An aspartate sits on a helix of the Vibrio acyl-coenzyme A thioesterase THEM4, a charge at the end of a run of mostly small residues. Beside it lies a strand whose backbone is open for pairing. Together, helix and strand form the site for a 65-residue minibinder.

Target sequence, possibly one domain of the protein: MILPSNPQSHCQCVVCCQPFFSEHCIEYEASGDHSVQAIIVATQKVQGYAGVMQGGLVTALHDSAMLHCLFYRDVMAMTASLEVRFHHPVPLECELRVQAQWVKNNRRIHWLKSEIWCDGVLYSSASSRFMSLADH

Starting binder: MSKTEKILKKALKDFPKGVDASLERNSGGDFTFKVDFPYGISEKDKLEVFLAFEEAYIEFLKKNS

Predicted starting complex, target first:
């Protein structure tokens, strides 16, 4: 399912525009004034090391969540930098909660954060800078 | 330079200039991946950079048996 708010440059995204991580496309929902979240159960399709989500795909999940937080703010942007901390190997076949929050902006630069939780435990966290496509 | 850093640099050598990445072990035993992208990188190339990180991540996991 293609989300209505996706920009044209993002309508072919493997991460959010097809059932790659789970049986369904990721469905982001507003979870606060400046935040979005999604619940996914990651399947073996995204396995790296045995029983563990591929680290690059953990990173892609954070990037996707933060970008969708900007989409909810009607901001079209591209990733400029990303920092991902891996607290624990992210498991497969468990209910993952992905949560992203907009922090602030200065003109075209937007700062965001993201977290991946399962069963009350923080598995991975990220921070980022995105560059908006429009001048302010 | 660590084996993990060598793997990461090798995996990224064929990408466009302006992609810069590192992987560091934190004091608590977890680790941090950092990446900077040039303006205008395609979503496909961005994903390929993320996937290229996996080889270095696996090497880290092996060291932390």
């Amino acid at each position: 399912m293609i989300l209505p708010s996706n920009p044209q440059s993002h309508c072919q995204c493997v991460v959010c525009c097809q059932p790659f991580f789970s049986e369904h496309c990721i469905e982001y929902e507003a979870s606060g004034d400046h935040s979005v979240q999604a619940i996914i159960v990651a399947t073996q399709k995204v396995q790296g090391y045995a029983g563990v989500m591929q680290g690059g795909l953990v990173t892609a999940l954070h990037d996707s969540a933060m970008l969708h937080c900007l989409f909810y703010r009607d901001v079209m942007a591209m990733t400029a930098s990303l920092e991902v901390r891996f607290h624990h190997p992210v498991p497969l076949e468990c209910e993952l909660r992905v949560q992203a929050q907009w922090v602030k902006n200065n003109r075209r630069i937007h700062w965001l954060k993201s977290e991946i939780w399962c069963d009350g435990v923080l598995y991975s966290s990220a921070s980022s800078r995105f560059m908006s496509l429009a001048d302010h | 330079m660590s084996k993990t850093e060598k793997i990461l640099k090798k995996a990224l050598k064929d990408f466009p200039k302006g992609v810069d990445a590192s992987l560091e072990r934190n004091s608590g035993g977890d680790f941090t991946f950092k990446v900077d992208f040039p303006y205008g990188i395609s979503e496909k190339d961005k994903l390929e950079v993320f996937l290229a990180f996996e080889e270095a991540y696996i090497e880290f996991l092996k060291k932390n048996s």

Nothing here is measured in a laboratory: the structures are modelled, and each effect is judged from the predicted interface.

The binder's second strand pairs with the target strand from Ala80 to Phe86. Its second helix lies across the target helix, from Gly55 to that aspartate, Asp63. All mutations are in the binder, and each variant is made from the best design so far.

## Variant 1: positions 30, 31 and 40

Three mutations come together: aspartate 30 to glutamine, phenylalanine 31 to leucine and glycine 40 to tryptophan. On the binder strand, Asp30 makes a salt bridge to target Arg85 and a hydrogen bond to His87, while Phe31 rests on target Phe86. Gly40, in a loop, only grazes target Met78.

The variant ranks higher and becomes the best design so far. Gln30 touches His87 without the salt bridge, Leu31 keeps just the backbone bond to Phe86, and Trp40 lies against Met78. Binder Lys62 also reaches target Tyr49. Covering the methionine may help, but no mutation can take the credit from this comparison alone.

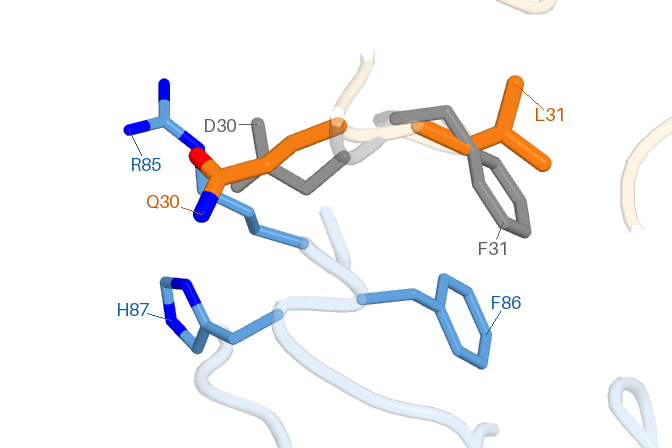
Aspartate 30 to glutamine and phenylalanine 31 to leucine, with old side chains gray, new ones orange, and target Arg85, Phe86 and His87 blue. These views use one predicted model apiece and draw its polar contacts as dashes; the text counts only contacts that most of the models share.

## Variant 2: positions 34, 35 and 43

This variant changes lysine 34 to threonine, valine 35 to asparagine and glutamate 43 to glutamine. The two strand residues touch target Glu83 and Leu82, respectively; helical Glu43 meets target His10 near Asp63.

Predicted binding is much weaker. Thr34 scarcely reaches Glu83, and Asn35 retains only its backbone bond to Leu82. A polar amide beside leucine is a plausible cost, though it is not isolated.

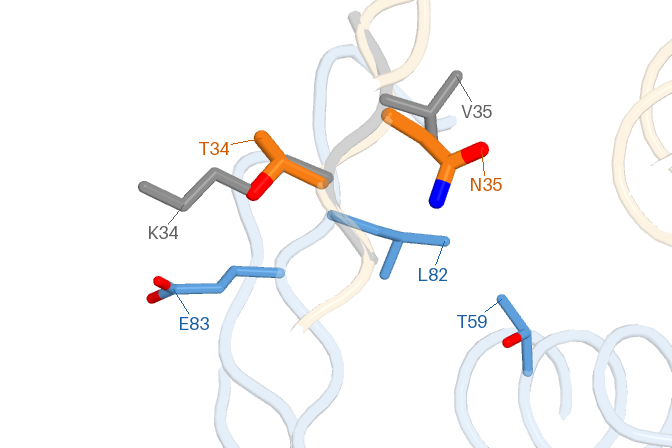
Valine 35 to asparagine and lysine 34 to threonine, with target Thr59, Leu82 and Glu83.

## Variant 3: position 31

Mutating leucine 31 to phenylalanine restores the starting residue where the backbone pairs with target Phe86. The variant ranks lower. The ring touches Phe86 again, while binder Lys62 loses target Tyr49. Leucine is thus preferred in this setting, perhaps because a larger side chain shifts how the binder sits.

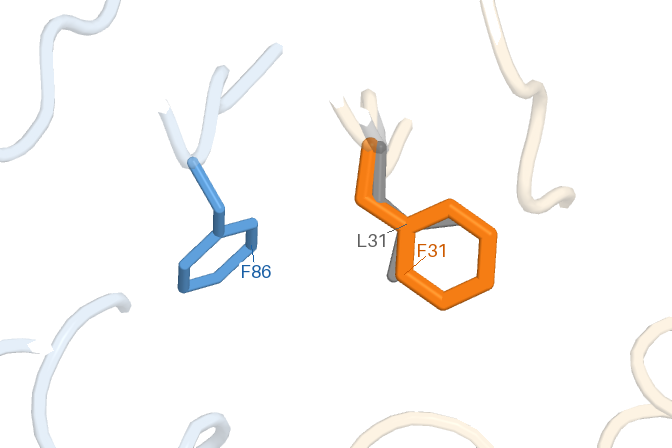
Leucine 31 to phenylalanine, beside target Phe86.

## Variant 4: position 53

On the binder helix, phenylalanine 53 to serine replaces a ring lying against target Gly55 and Phe86. This design is predicted to bind more weakly. Serine just brushes target Gly56, and binder Leu61 and Lys62 lose their contacts. The ring probably fills space that serine cannot, steadying the end of the helix.

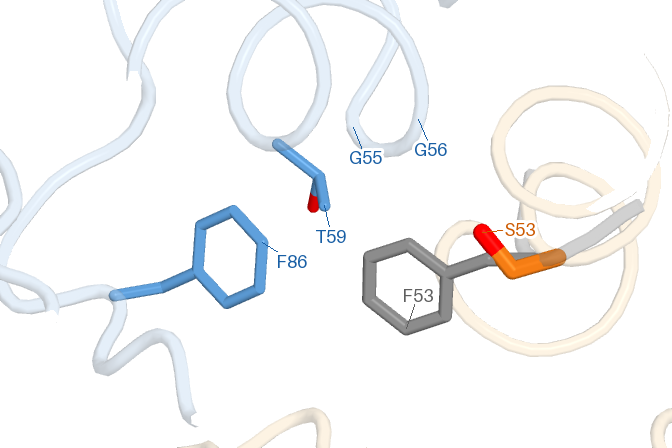
Phenylalanine 53 to serine, among target Gly55, Gly56, Thr59 and Phe86.

## Variant 5: position 35

The mutation is valine 35 to aspartate, at a residue that meets target Leu82 through both backbone and side chain. It ranks far lower, and the binder can no longer be placed reliably. The likely cause is the cost of stripping water from a charge next to leucine.

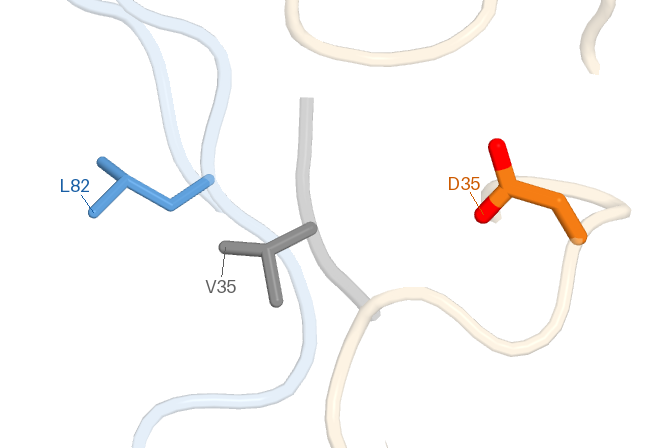
Valine 35 to aspartate, overlaid on the earlier design's pose beside target Leu82.

## Variant 6: position 57

Tyrosine 57 to isoleucine alters another helix residue that contacts target Gly55 and Phe86. Predicted binding is weaker. Isoleucine reaches Gly55 but not Phe86, and binder Phe53 loses both. The two binder rings, a turn apart, appear to support each other.

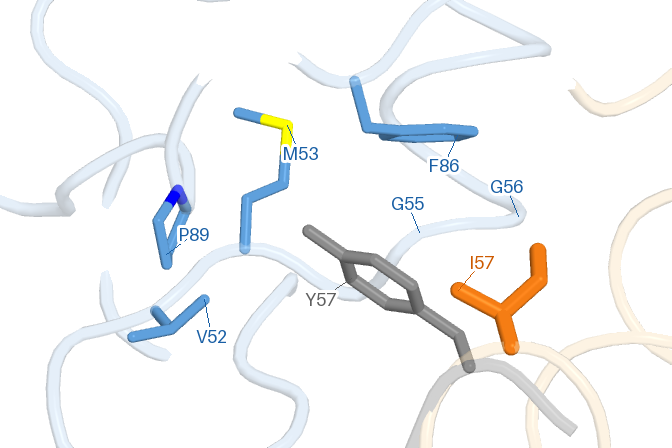
Tyrosine 57 to isoleucine, with target residues including Gly55, Phe86 and Pro89.

## Variant 7: position 43

Glutamate 43 to serine removes an acid that touches target His10 and lies near the like charge of Asp63. The ranking is essentially unchanged, and the mutation is not kept. Serine hardly reaches His10. Either the position matters little, or relief of repulsion offsets the lost contact.

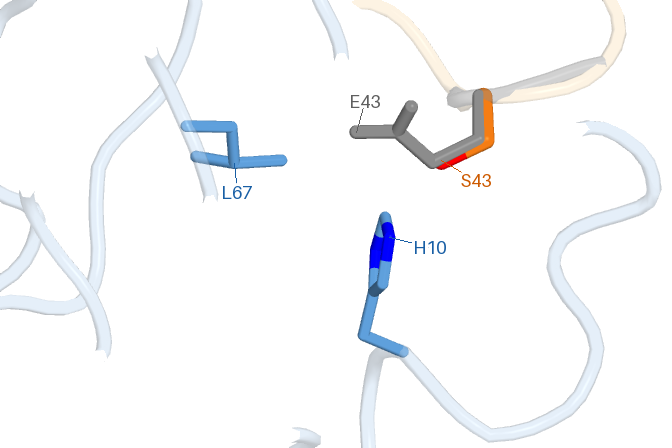
Glutamate 43 to serine, near target His10 and Leu67.

## Variant 8: position 35

Valine 35 to isoleucine adds a carbon to the side chain facing target Leu82. Predicted binding stays about level, so valine remains. Isoleucine keeps the backbone bond but not the side-chain contact, and binder Tyr39 gains a hydrogen bond to target Arg108. A branched, nonpolar residue suited to a strand may matter more than that particular contact.

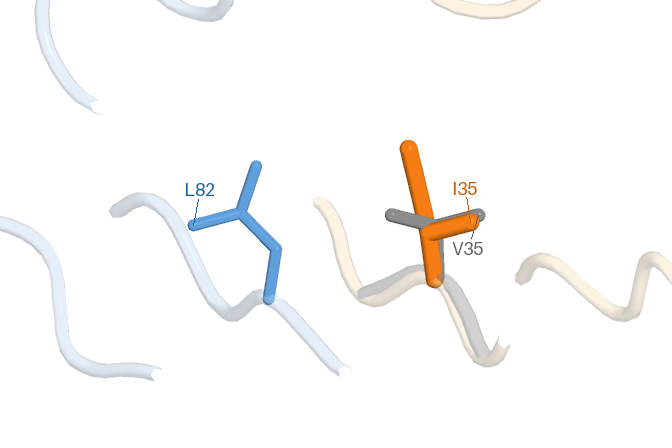
Valine 35 to isoleucine, next to target Leu82.

## Variant 9: position 53

Phenylalanine 53 to asparagine puts an amide in place of the ring on target Gly55 and Phe86. The design ranks lower. Asn53 forms a hydrogen bond to the backbone of target Gly56, which apparently does not repay the loss of nonpolar contact.

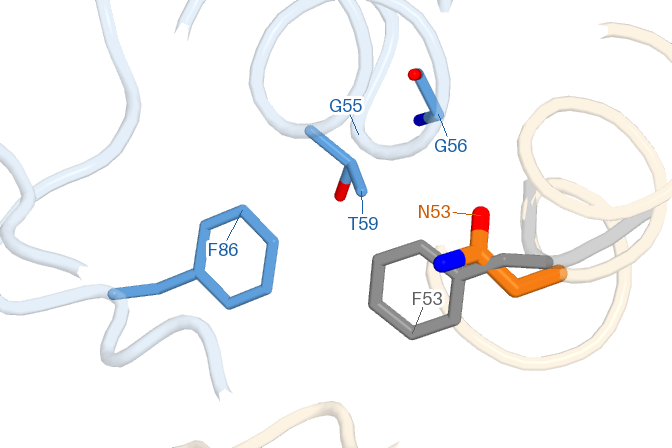
Phenylalanine 53 to asparagine, with target Gly55, Gly56, Thr59 and Phe86.

## Variant 10: positions 30, 40 and 53

The mutations are glutamine 30 to serine, tryptophan 40 to asparagine and phenylalanine 53 to histidine. On the target, the first residue touches His87, the second Met78, and the third Gly55 and Phe86.

Weaker binding is predicted. Ser30 and Asn40 make only glancing contact, whereas His53 keeps the ring's partners, adds target Gly56 and hydrogen-bonds to Thr59. The shortened side chains may be responsible, but so may histidine's polarity.

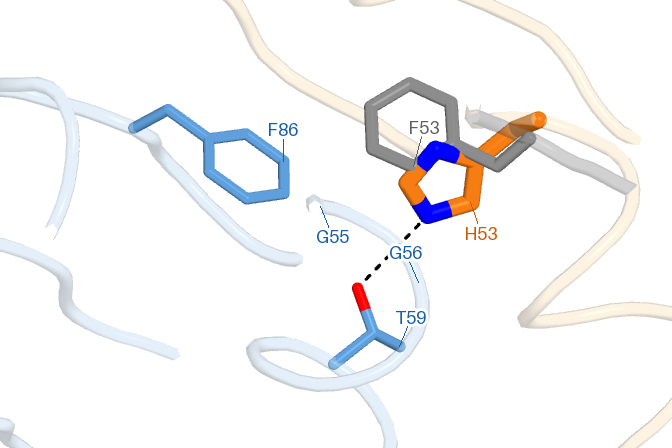
Phenylalanine 53 to histidine, facing target Gly55, Gly56, Thr59 and Phe86.

## Variant 11: positions 35, 46 and 61

Here valine 35 to isoleucine joins lysine 46 to aspartate and leucine 61 to tryptophan. Val35 faces target Leu82. From the helix, Lys46 forms a salt bridge with target Asp63 and a hydrogen bond with Thr79, and Leu61 touches target Tyr49 and Pro89.

The variant ranks far lower. Asp46 sets one acid near another, and Trp61 lies against target Phe86, His88 and Pro89. Since Ile35 alone is neutral, charge reversal is the leading suspect, although the tryptophan may contribute.

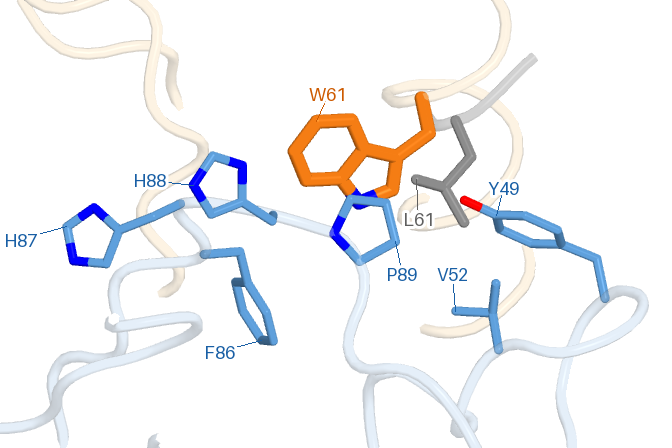
Leucine 61 to tryptophan, with target residues including Tyr49, Phe86, His88 and Pro89.

## Variant 12: positions 31, 32 and 40

This design combines leucine 31 to phenylalanine, threonine 32 to valine and tryptophan 40 to glycine, at residues meeting target Phe86, Glu83 and Met78, respectively. It is predicted to bind more weakly. Val32 still touches Glu83, but Gly40 nearly loses Met78. Phe31, back against Phe86, is unfavorable by itself, so the value of Trp40 remains uncertain.

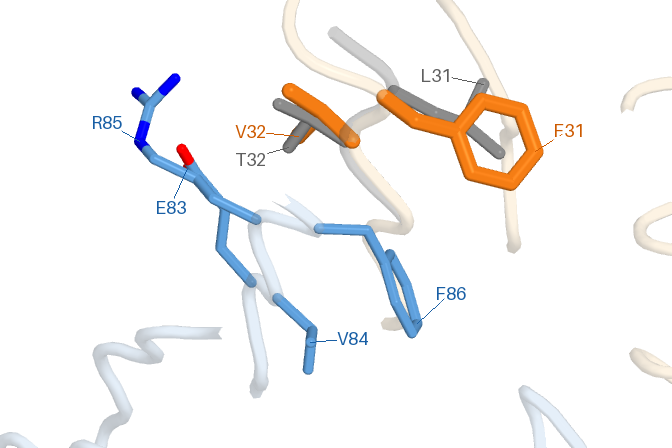
Leucine 31 to phenylalanine and threonine 32 to valine, along target Glu83 to Phe86.

## Variant 13: positions 37, 50 and 53

Three rings change: phenylalanine 37 to methionine, phenylalanine 50 to tyrosine and phenylalanine 53 to aspartate. Phe37 rests on target Thr79 and pairs with the Ala80 backbone. Phe50 sits among target Gly56, Thr59, Ala60, Asp63 and Leu82, and Phe53 covers target Gly55 and Phe86.

Predicted binding is far weaker, with no trustworthy model of the complex. Burying a hydroxyl and a charge could explain this, but the effects cannot be separated.

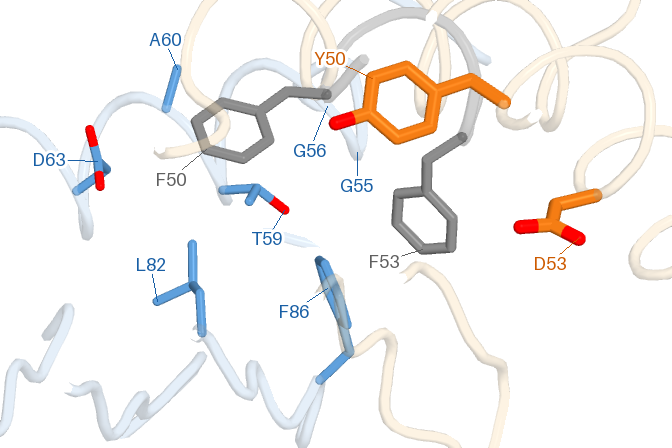
Phenylalanine 50 to tyrosine and phenylalanine 53 to aspartate, overlaid on the earlier pose near target Gly56, Thr59, Asp63 and Phe86.

## Variant 14: positions 34, 35 and 37

The strand receives lysine 34 to tyrosine, valine 35 to tyrosine and phenylalanine 37 to valine. The original side chains touch target Glu83, Leu82 and Thr79, in that order. This combination ranks much lower, and its placement on the target is uncertain. Crowding at position 35 and a gap at 37 are possible reasons.

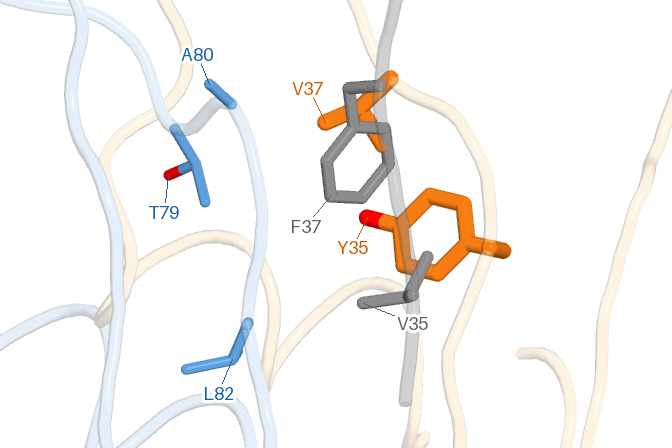
Valine 35 to tyrosine and phenylalanine 37 to valine, superimposed on the earlier pose with target Thr79, Ala80 and Leu82.

## Variant 15: position 50

Phenylalanine 50 to alanine trims the side chain lying between the target's helix and its Leu82. Much weaker binding is predicted. Alanine reaches only target Gly56, and binder Lys46 fits less closely against Asp63. The ring most likely anchors the binder by filling the room above the target's small side chains.

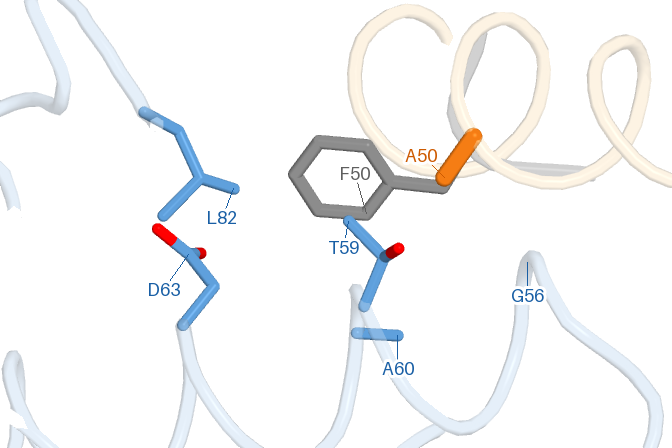
Phenylalanine 50 to alanine, among target Gly56, Thr59, Ala60, Asp63 and Leu82.

## Variant 16: position 31

Leucine 31 to arginine places a long, charged side chain where the backbone pairs with target Phe86. The result ranks lower. Arginine keeps that bond and leans on Phe86, but the end of the binder helix loses target Tyr49 and Pro89. As with phenylalanine, extra bulk here may displace the helix.

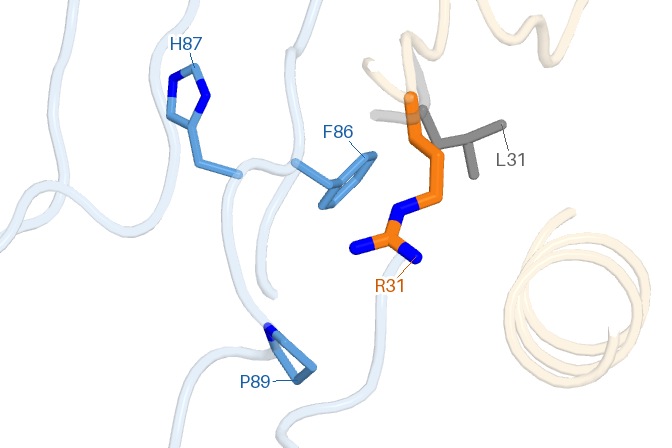
Leucine 31 to arginine, near target Phe86, His87 and Pro89.

## Variant 17: position 37

Phenylalanine 37 to tyrosine adds a hydroxyl to the residue that touches target Thr79 and pairs with Ala80. The variant is predicted to bind far more weakly. Both interactions persist, so the contacts do not explain so large a drop. The hydroxyl may be poorly accommodated near target Asp63.

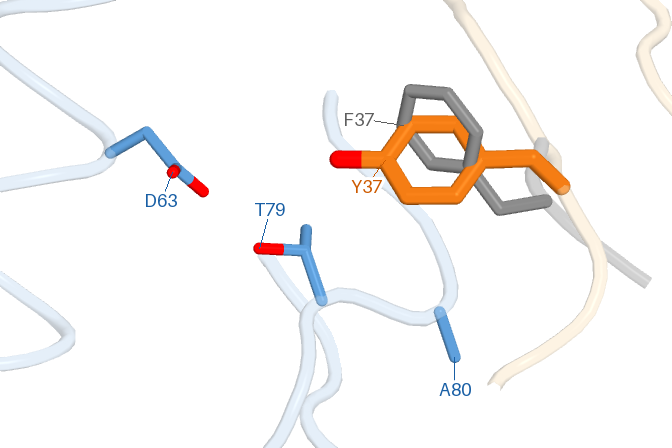
Phenylalanine 37 to tyrosine, with target Asp63, Thr79 and Ala80.

## Variant 18: position 47

Leucine 47 to phenylalanine enlarges a helix residue in light contact with target Val14, Val15, Leu57 and Ala60. Predicted binding is stronger, making this the best design so far. The ring settles against Val15, Leu57 and Ala60, probably filling a nonpolar recess that leucine leaves partly empty.

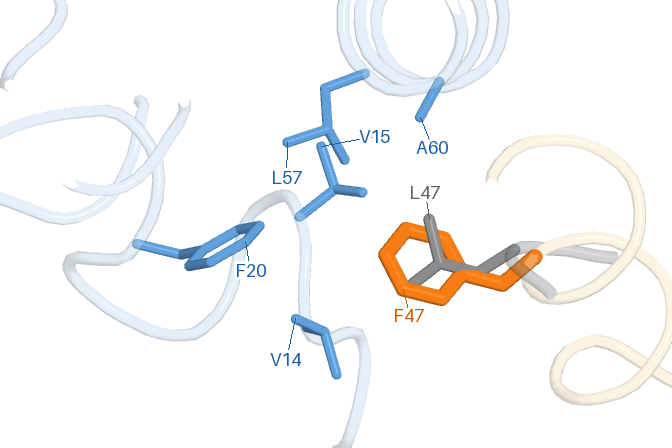
Leucine 47 to phenylalanine, among target Val14, Val15, Phe20, Leu57 and Ala60.

## Variant 19: position 32

With Phe47 in place, threonine 32 to valine swaps a hydroxyl for a methyl beside target Glu83. The variant ranks lower. Valine touches target Arg85 as well as Glu83, but these charged neighbors plausibly prefer a polar partner.

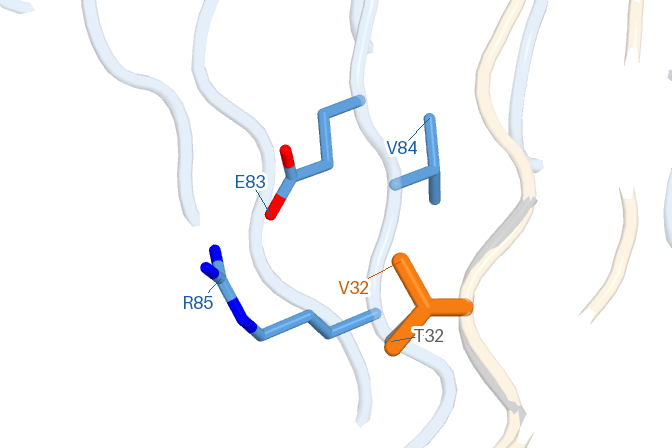
Threonine 32 to valine, opposite target Glu83, Val84 and Arg85.

## The final design and the target's preferences

Variant 18 is the best overall, ranking far higher than the start with a confidently predicted interface. It carries aspartate 30 to glutamine, phenylalanine 31 to leucine, glycine 40 to tryptophan and leucine 47 to phenylalanine.

Final binder: MSKTEKILKKALKDFPKGVDASLERNSGGQLTFKVDFPYWISEKDKFEVFLAFEEAYIEFLKKNS

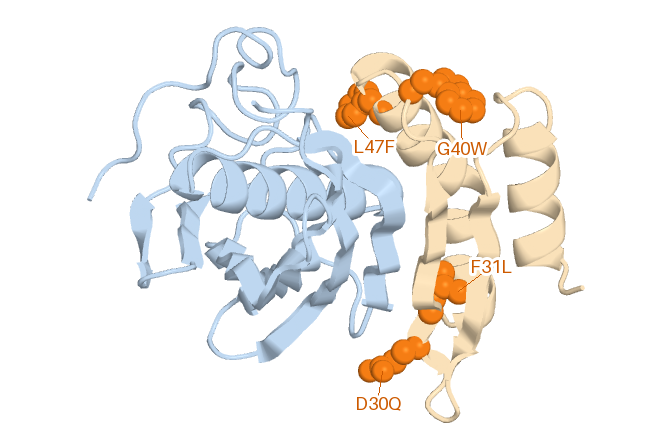
The final complex, with the target pale blue, the binder pale orange and side chains that differ from the start as orange spheres.

The predictions favor a binder strand paired with target Ala80 to Phe86. It does best with leucine at 31, polar threonine at 32, valine or isoleucine at 35, and phenylalanine at 37.

On the binder helix, they favor aromatic rings: Phe50 at the center, Phe47 against target Val15, Leu57 and Ala60, and Phe53 and Tyr57 over target Gly55 and Phe86. Binder Lys46 complements target Asp63 and Trp40 covers target Met78, although neither is tested alone. Position 43 tolerates serine.

The predictions disfavor an acid at binder position 35 and probably at 46, a hydroxyl on the ring at 37, phenylalanine or arginine at 31, and loss of the rings at 50, 53 or 57. An added contact is not enough by itself: the clearest predicted gain comes from extending a nonpolar side chain into nonpolar surroundings while the rest of the interface stays in place.